# Designing a minibinder against the YvdT regulator

The binder covers a mostly helical patch on YvdT, a putative HTH-type transcriptional regulator from Leuconostoc. The patch consists of a short helix rich in aromatic residues, the loop that follows it, and charged side chains on neighbouring helices.

Target sequence: MNRQDKKNLTRTKITTVFISLVHQRGFANTRISDITQQAGLSRGTFYVYFLDKYDLLEKLENNLLKHIETLSTLTINKTVAWLDNPSGDILSTPSSPYFSLINIFNYLDNNRFFFQTLLSENGDKQFIYKMNRLLDHLFEKLCKNTSDHILQALPSDYTIELLTSSLVSIIDHWLQKANPETPSDVAKILIQSRLFGVYQPA

Starting binder, 84 residues: MDYEKLSPHMKAYLARALYGKGGKDRDPGKIPDVDREDAIAGLKQLKEIAQALASSDDASDEEREQAKRLIDIADDLIAYYESR

All structures here are computed, and each change in binding is a model's estimate rather than a measurement.

In the starting model, His9, Ala12 and Tyr13 of the binder's first helix gather around target Leu51, while binder Arg16 forms a salt bridge with target Asp52. The second helix brings Ile49 and Leu53 against target Tyr47 and Val48, and the next loop reaches target Gly44 and Thr45. Each step makes one or more replacements in the parent sequence, meaning the best design so far, and is judged against it.

## Step 1: S56L

The replacement S56L is expected to hurt binding. Binder Ser56 sits in the loop after the second helix, against target Gly44. With leucine there, the model cannot place the binder reliably. A glycine lets a partner come very close to the backbone, so a bulky side chain may simply not fit. Serine stays.

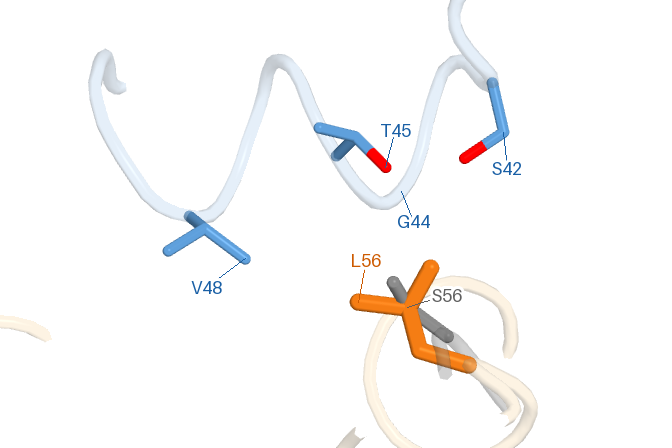
S56L near target Ser42, Gly44, Thr45 and Val48, with the old side chain in gray, the new one in orange and the target's residues in blue. These views use one predicted model apiece and draw its polar contacts as dashes; the discussion ignores those that don't recur across predictions.

## Step 2: A59L

With A59L, the design is predicted to bind worse. Ala59, in the same binder loop, only grazes target Val48. Leucine could in principle extend that hydrophobic contact, but the variant has no dependable docked position. Crowding or a change in the loop's shape is possible, and the parent sequence keeps alanine.

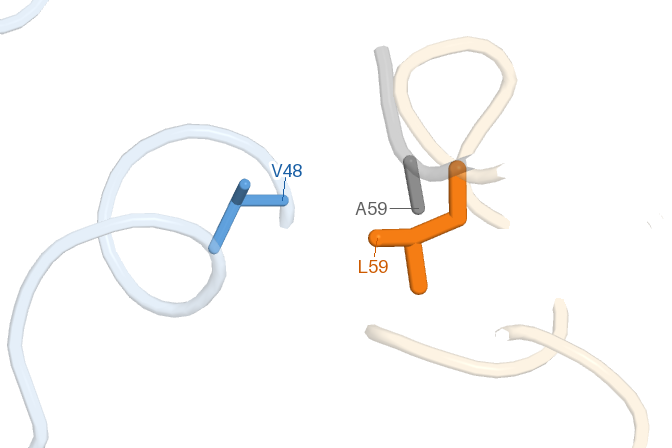
A59L beside target Val48.

## Step 3: H9L and D58T

Together, H9L and D58T are expected to hurt a great deal. Binder His9 hydrogen bonds to the backbone of target Tyr47 and leans on Leu51, while binder Asp58 rests against target Thr45 and hydrogen bonds to it. Leucine cannot make the histidine's bond, and threonine lacks the aspartate's charge. The modelled complex becomes uncertain, and either replacement could be responsible. Both are dropped.

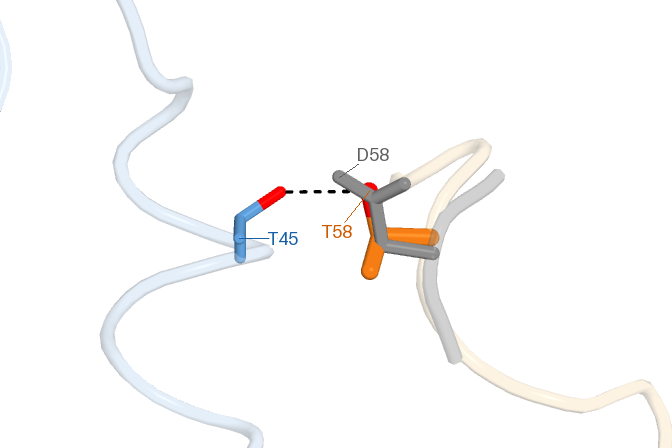
D58T beside target Thr45.

## Step 4: A52E and E63R

The variant carrying A52E and E63R is predicted to bind worse. Ala52, on the binder's second helix, just brushes target Gly44, and Glu63, on its third, forms a salt bridge with target Lys7. Glutamate adds bulk and charge close to the target's backbone, and arginine would face a like charge. Either might be harmful, but there is no reliable arrangement to inspect. Neither is kept.

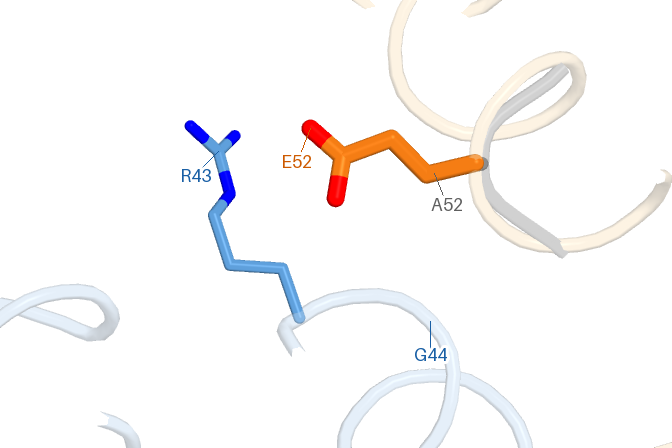
A52E near target Arg43 and Gly44.

## Step 5: Y13V and K21E

Combining Y13V with K21E gives a design predicted to bind much worse. Binder Tyr13 lies against target Tyr47 and Leu51 and hydrogen bonds to the backbone of Tyr47 and Phe50. Binder Lys21, in a loop, rests on target Tyr54. The pair removes an aromatic ring and reverses a charge, and the model no longer settles on a binding position. The blame cannot be divided here, and the parent sequence stands.

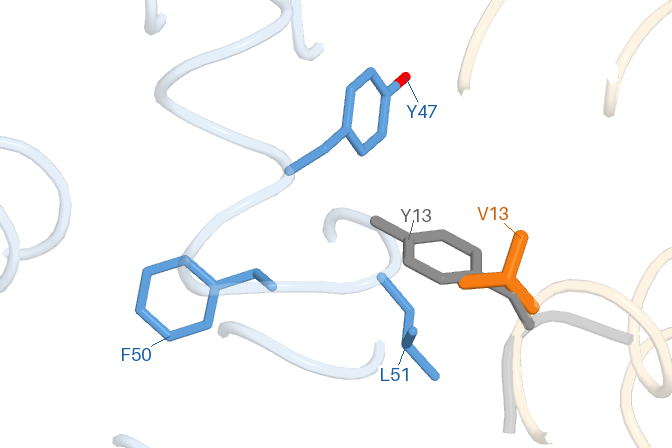
Y13V near target Tyr47, Phe50 and Leu51.

## Step 6: L53F

The replacement L53F is expected to help. Leu53, on the binder's second helix, contacts target Val48, whereas phenylalanine reaches both Val48 and Tyr47. The broader ring probably covers this hydrophobic surface more completely.

Other binder residues adjust too. Arg16 now lies against target Leu51, and Ser56 gains a hydrogen bond to target Thr45. Asp58 loses its own bond to Thr45, but its backbone makes one to target Arg3. Phe53 joins the parent sequence.

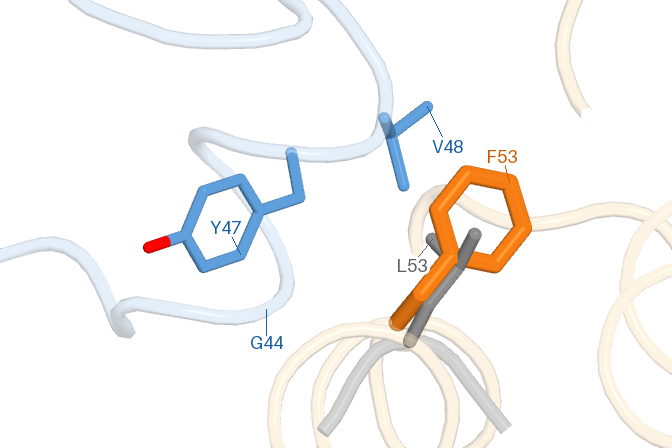
L53F near target Gly44, Tyr47 and Val48.

## Step 7: K24A

Predicted binding is essentially unchanged by K24A. Lys24, in a binder loop, forms a salt bridge with target Glu58, while alanine makes no lasting contact. Salt bridges exposed to water often contribute little, because both charges are well solvated when apart, and that may apply here. With nothing gained, lysine remains.

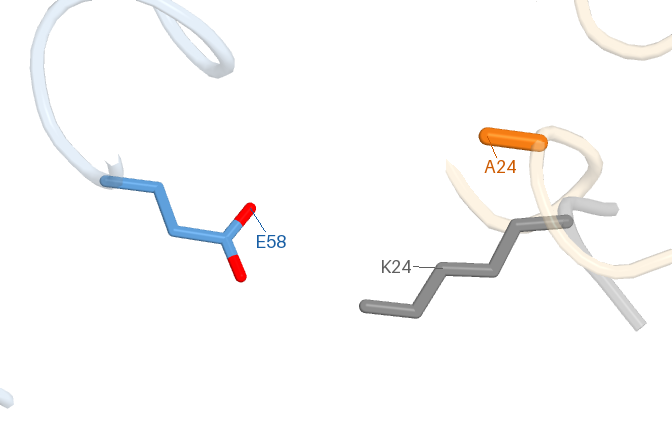
K24A near target Glu58.

## Step 8: Y13F and E63Q

With Y13F and E63Q together, the design is predicted to bind better. Binder Phe13 keeps the ring contacts with target Tyr47 and Leu51 but, lacking a hydroxyl, gives up the hydrogen bonds to the target's backbone. Binder Glu63 by now only skims target Lys7 and Val48, and glutamine retains just the faint touch on Val48.

Elsewhere, binder Arg16 fits less closely against target Asp52, and binder Asp58 loses its backbone bond to target Arg3. These losses do not account for the gain, and this step alone cannot credit either replacement. Both are carried forward.

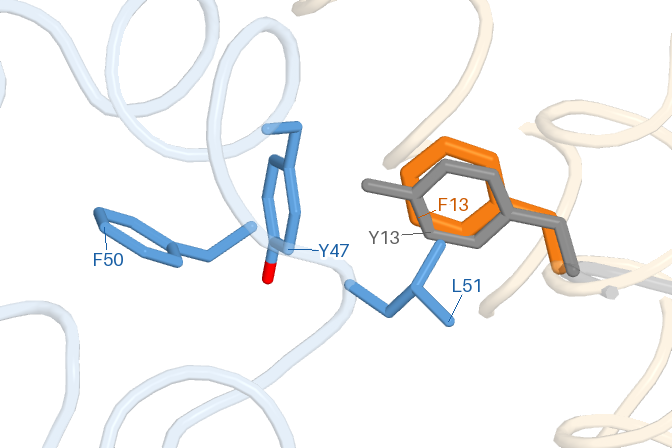
Y13F near target Tyr47, Phe50 and Leu51.

## Step 9: F13Y

Restoring tyrosine with F13Y is expected to hurt. The hydrogen bonds to the backbone of target Tyr47 and Phe50 return, as does the close fit of binder Arg16 against target Asp52, yet the prediction declines.

Because binder Gln63 is unchanged, this comparison isolates position 13 and favors phenylalanine. A hydroxyl must shed water to enter an interface, and its new bonds may not repay that cost. Phe13 stays.

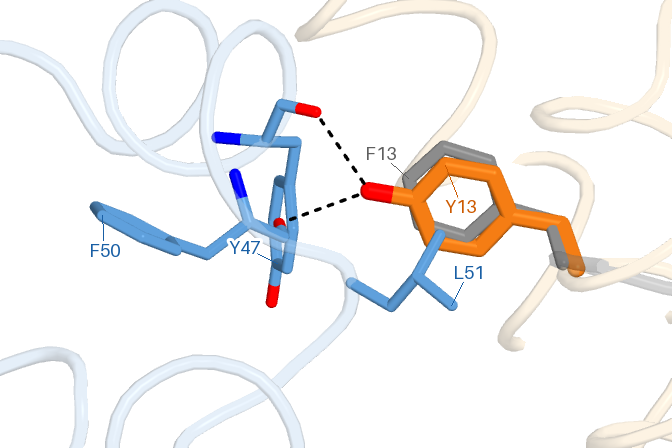
F13Y near target Tyr47, Phe50 and Leu51.

## Step 10: A12G

Trimming the first helix with A12G yields a design predicted to bind better. Binder Ala12 presses on target Leu51, which glycine hardly reaches, and binder His9 gains a contact with target Phe50. Glycine usually destabilizes a helix, but here losing the methyl group may let the helix settle more snugly against the target's loop. Gly12 enters the parent sequence.

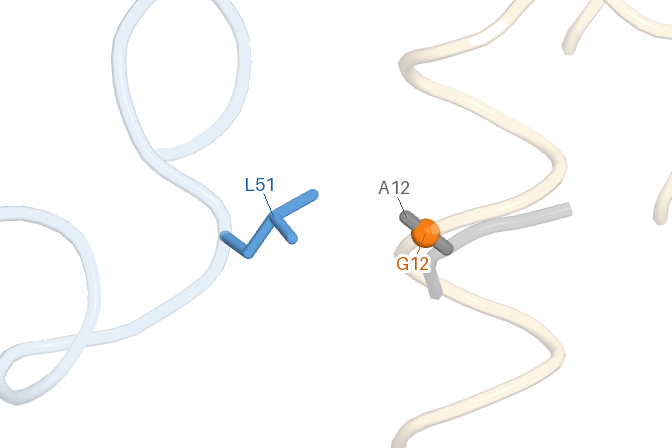
A12G beside target Leu51.

## Step 11: F13V

On its own, F13V is expected to hurt severely. Binder Phe13 spans target Tyr47 and Leu51, and with valine in its place the model finds no convincing complex. Valine is hydrophobic but short, and its branching next to the backbone suits a helix poorly. This suggests that Y13V could have been enough to cause the decline in step 5, although K21E remains untested alone. Phenylalanine is retained.

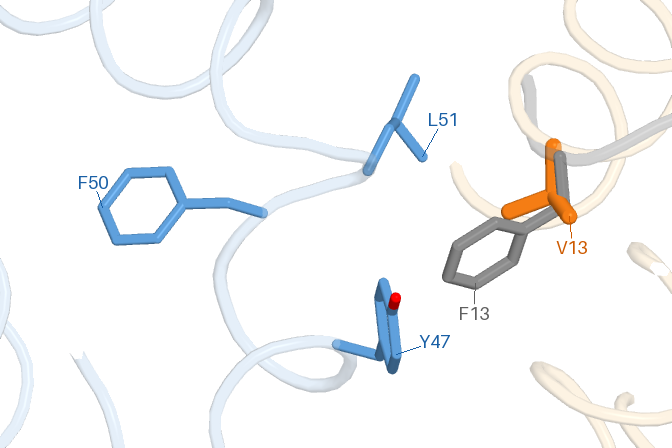
F13V near target Tyr47, Phe50 and Leu51.

## Step 12: G12R

The G12R variant is predicted to bind worse. Arginine restores a firm contact with target Leu51, but binder His9 loses its contact with target Phe50. This mirrors step 10: both alanine and arginine touch Leu51 more than glycine does, and both fare worse. A side chain here probably acts as a spacer that holds His9 away, so Gly12 stays.

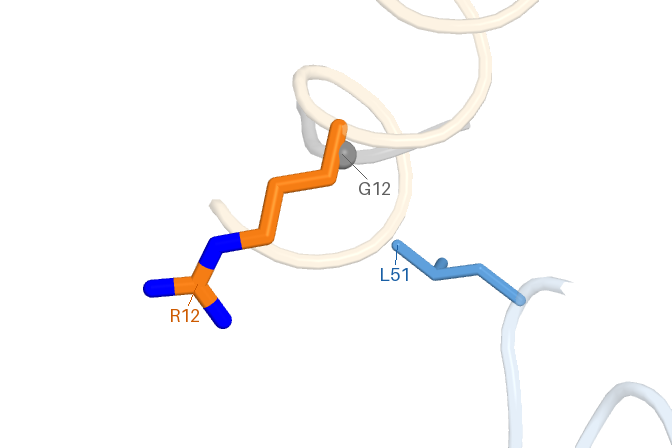
G12R beside target Leu51.

## Step 13: F13A

Cutting the ring back with F13A is expected to hurt. Alanine loses the contact with target Tyr47 and scarcely reaches Leu51, leaving that hydrophobic surface poorly covered. The penalty is smaller than with valine, so side-chain size cannot be the whole explanation. Alanine's better fit in a helix may soften the loss. The parent sequence keeps Phe13.

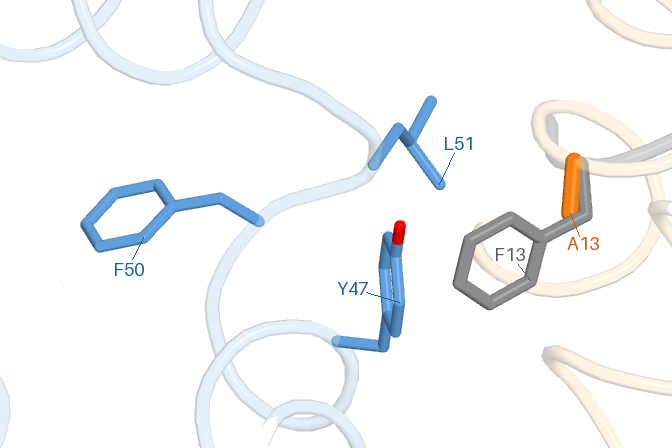
F13A near target Tyr47, Phe50 and Leu51.

## Step 14: S56D

With S56D, the design is predicted to bind far worse. Binder Ser56 touches target Gly44 and Thr45 and hydrogen bonds to Thr45. Aspartate keeps all of this and adds bonds to target Ser42 and the Thr45 backbone.

However, binder Asp58 loses its contacts with target Thr45 and Val48 and its hydrogen bond to target Tyr49. The larger residue, perhaps also repelling Asp58, seems to displace its neighbour. Leucine also fares worse here, which suggests that the position needs to stay small. Serine remains.

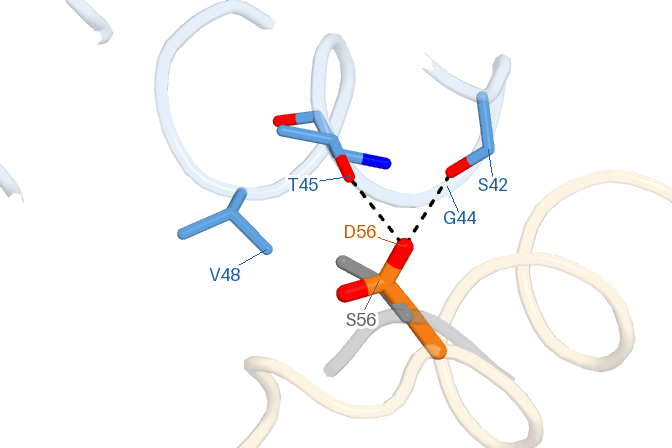
S56D near target Ser42, Gly44, Thr45 and Val48.

## Step 15: F13Y and K24Q

Pairing F13Y with K24Q is expected to hurt substantially. Binder Tyr13 again bonds to the backbone of target Tyr47 and Phe50, and binder Arg16 moves snugly against target Asp52. Binder Gln24 trades the salt bridge with target Glu58 for a hydrogen bond.

Tyrosine was already unfavorable in step 9, and losing the salt bridge made little difference in step 7. Those steps used earlier parent sequences, though, and the contacts leave the size of this drop unexplained. Neither replacement is kept.

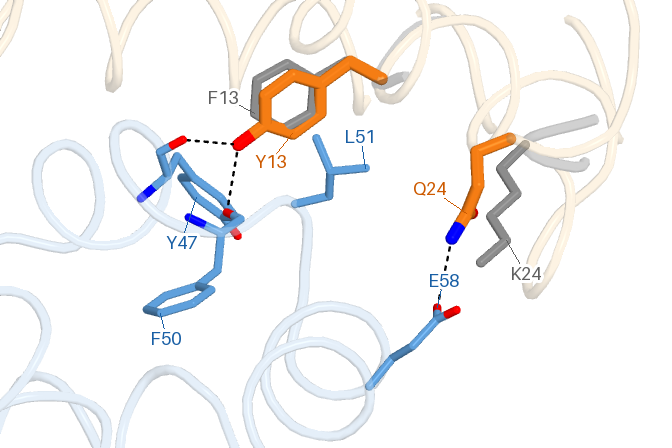
F13Y and K24Q with target Tyr47, Phe50, Leu51 and Glu58.

## Step 16: F13Y and F53W

The combination of F13Y and F53W is predicted to bind much worse. In the parent sequence, both binder phenylalanines lie against target Tyr47, with Phe13 also on Leu51 and Phe53 on Val48. Enlarging both rings leaves the binder's position uncertain. They may crowd around Tyr47, but tryptophan is never tested alone, so its share is unknown. Both phenylalanines stay.

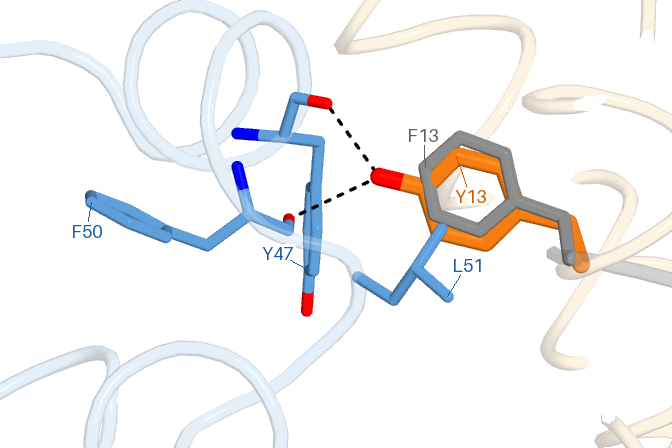
F13Y near target Tyr47, Phe50 and Leu51.

## The best design

The best design is the one from step 10, carrying A12G, Y13F, L53F and E63Q. It is predicted to bind far better than the starting binder, and its interface is modelled with confidence.

Final sequence: MDYEKLSPHMKGFLARALYGKGGKDRDPGKIPDVDREDAIAGLKQLKEIAQAFASSDDASDEQREQAKRLIDIADDLIAYYESR

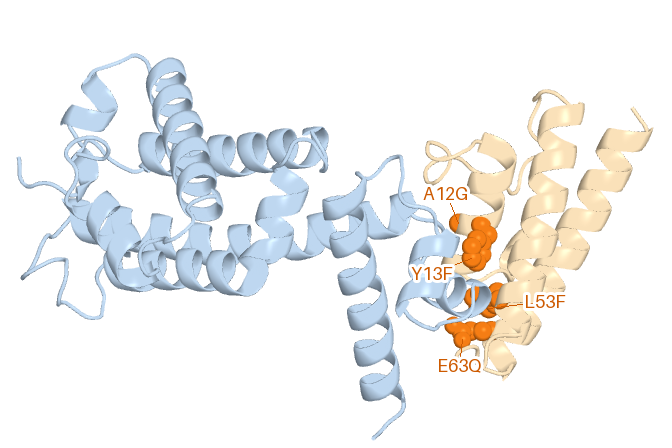
The whole final complex, with the target in pale blue, the binder in pale orange and the side chains that differ from the start as orange spheres.

## What this target wants from a binder

The predictions favor hydrophobic coverage of target Tyr47, Val48 and Leu51, supplied by phenylalanines at binder positions 13 and 53 alongside Ile49. At position 13, phenylalanine outperforms tyrosine, alanine and valine. Glycine is preferred at position 12, apparently because it lets binder His9 reach target Phe50 while bonding to the Tyr47 backbone.

Against target Gly44 and Thr45, the models favor a small serine at binder position 56, with alanine rather than leucine at 59. In this arrangement, binder Asp58 lies against target Thr45, Val48 and Tyr49, hydrogen bonds to Tyr49 and forms a salt bridge with Lys6. Around the edge, binder Arg16 pairs with target Asp52 and binder Lys21 rests on target Tyr54, though neither is tested alone. The bridge from binder Lys24 to target Glu58 looks dispensable, and the separate value of binder Gln63 is unresolved.

The predictions argue against losing the ring at binder position 13, adding bulk at 12, 56 or 59, and choosing a residue merely because it makes more hydrogen bonds.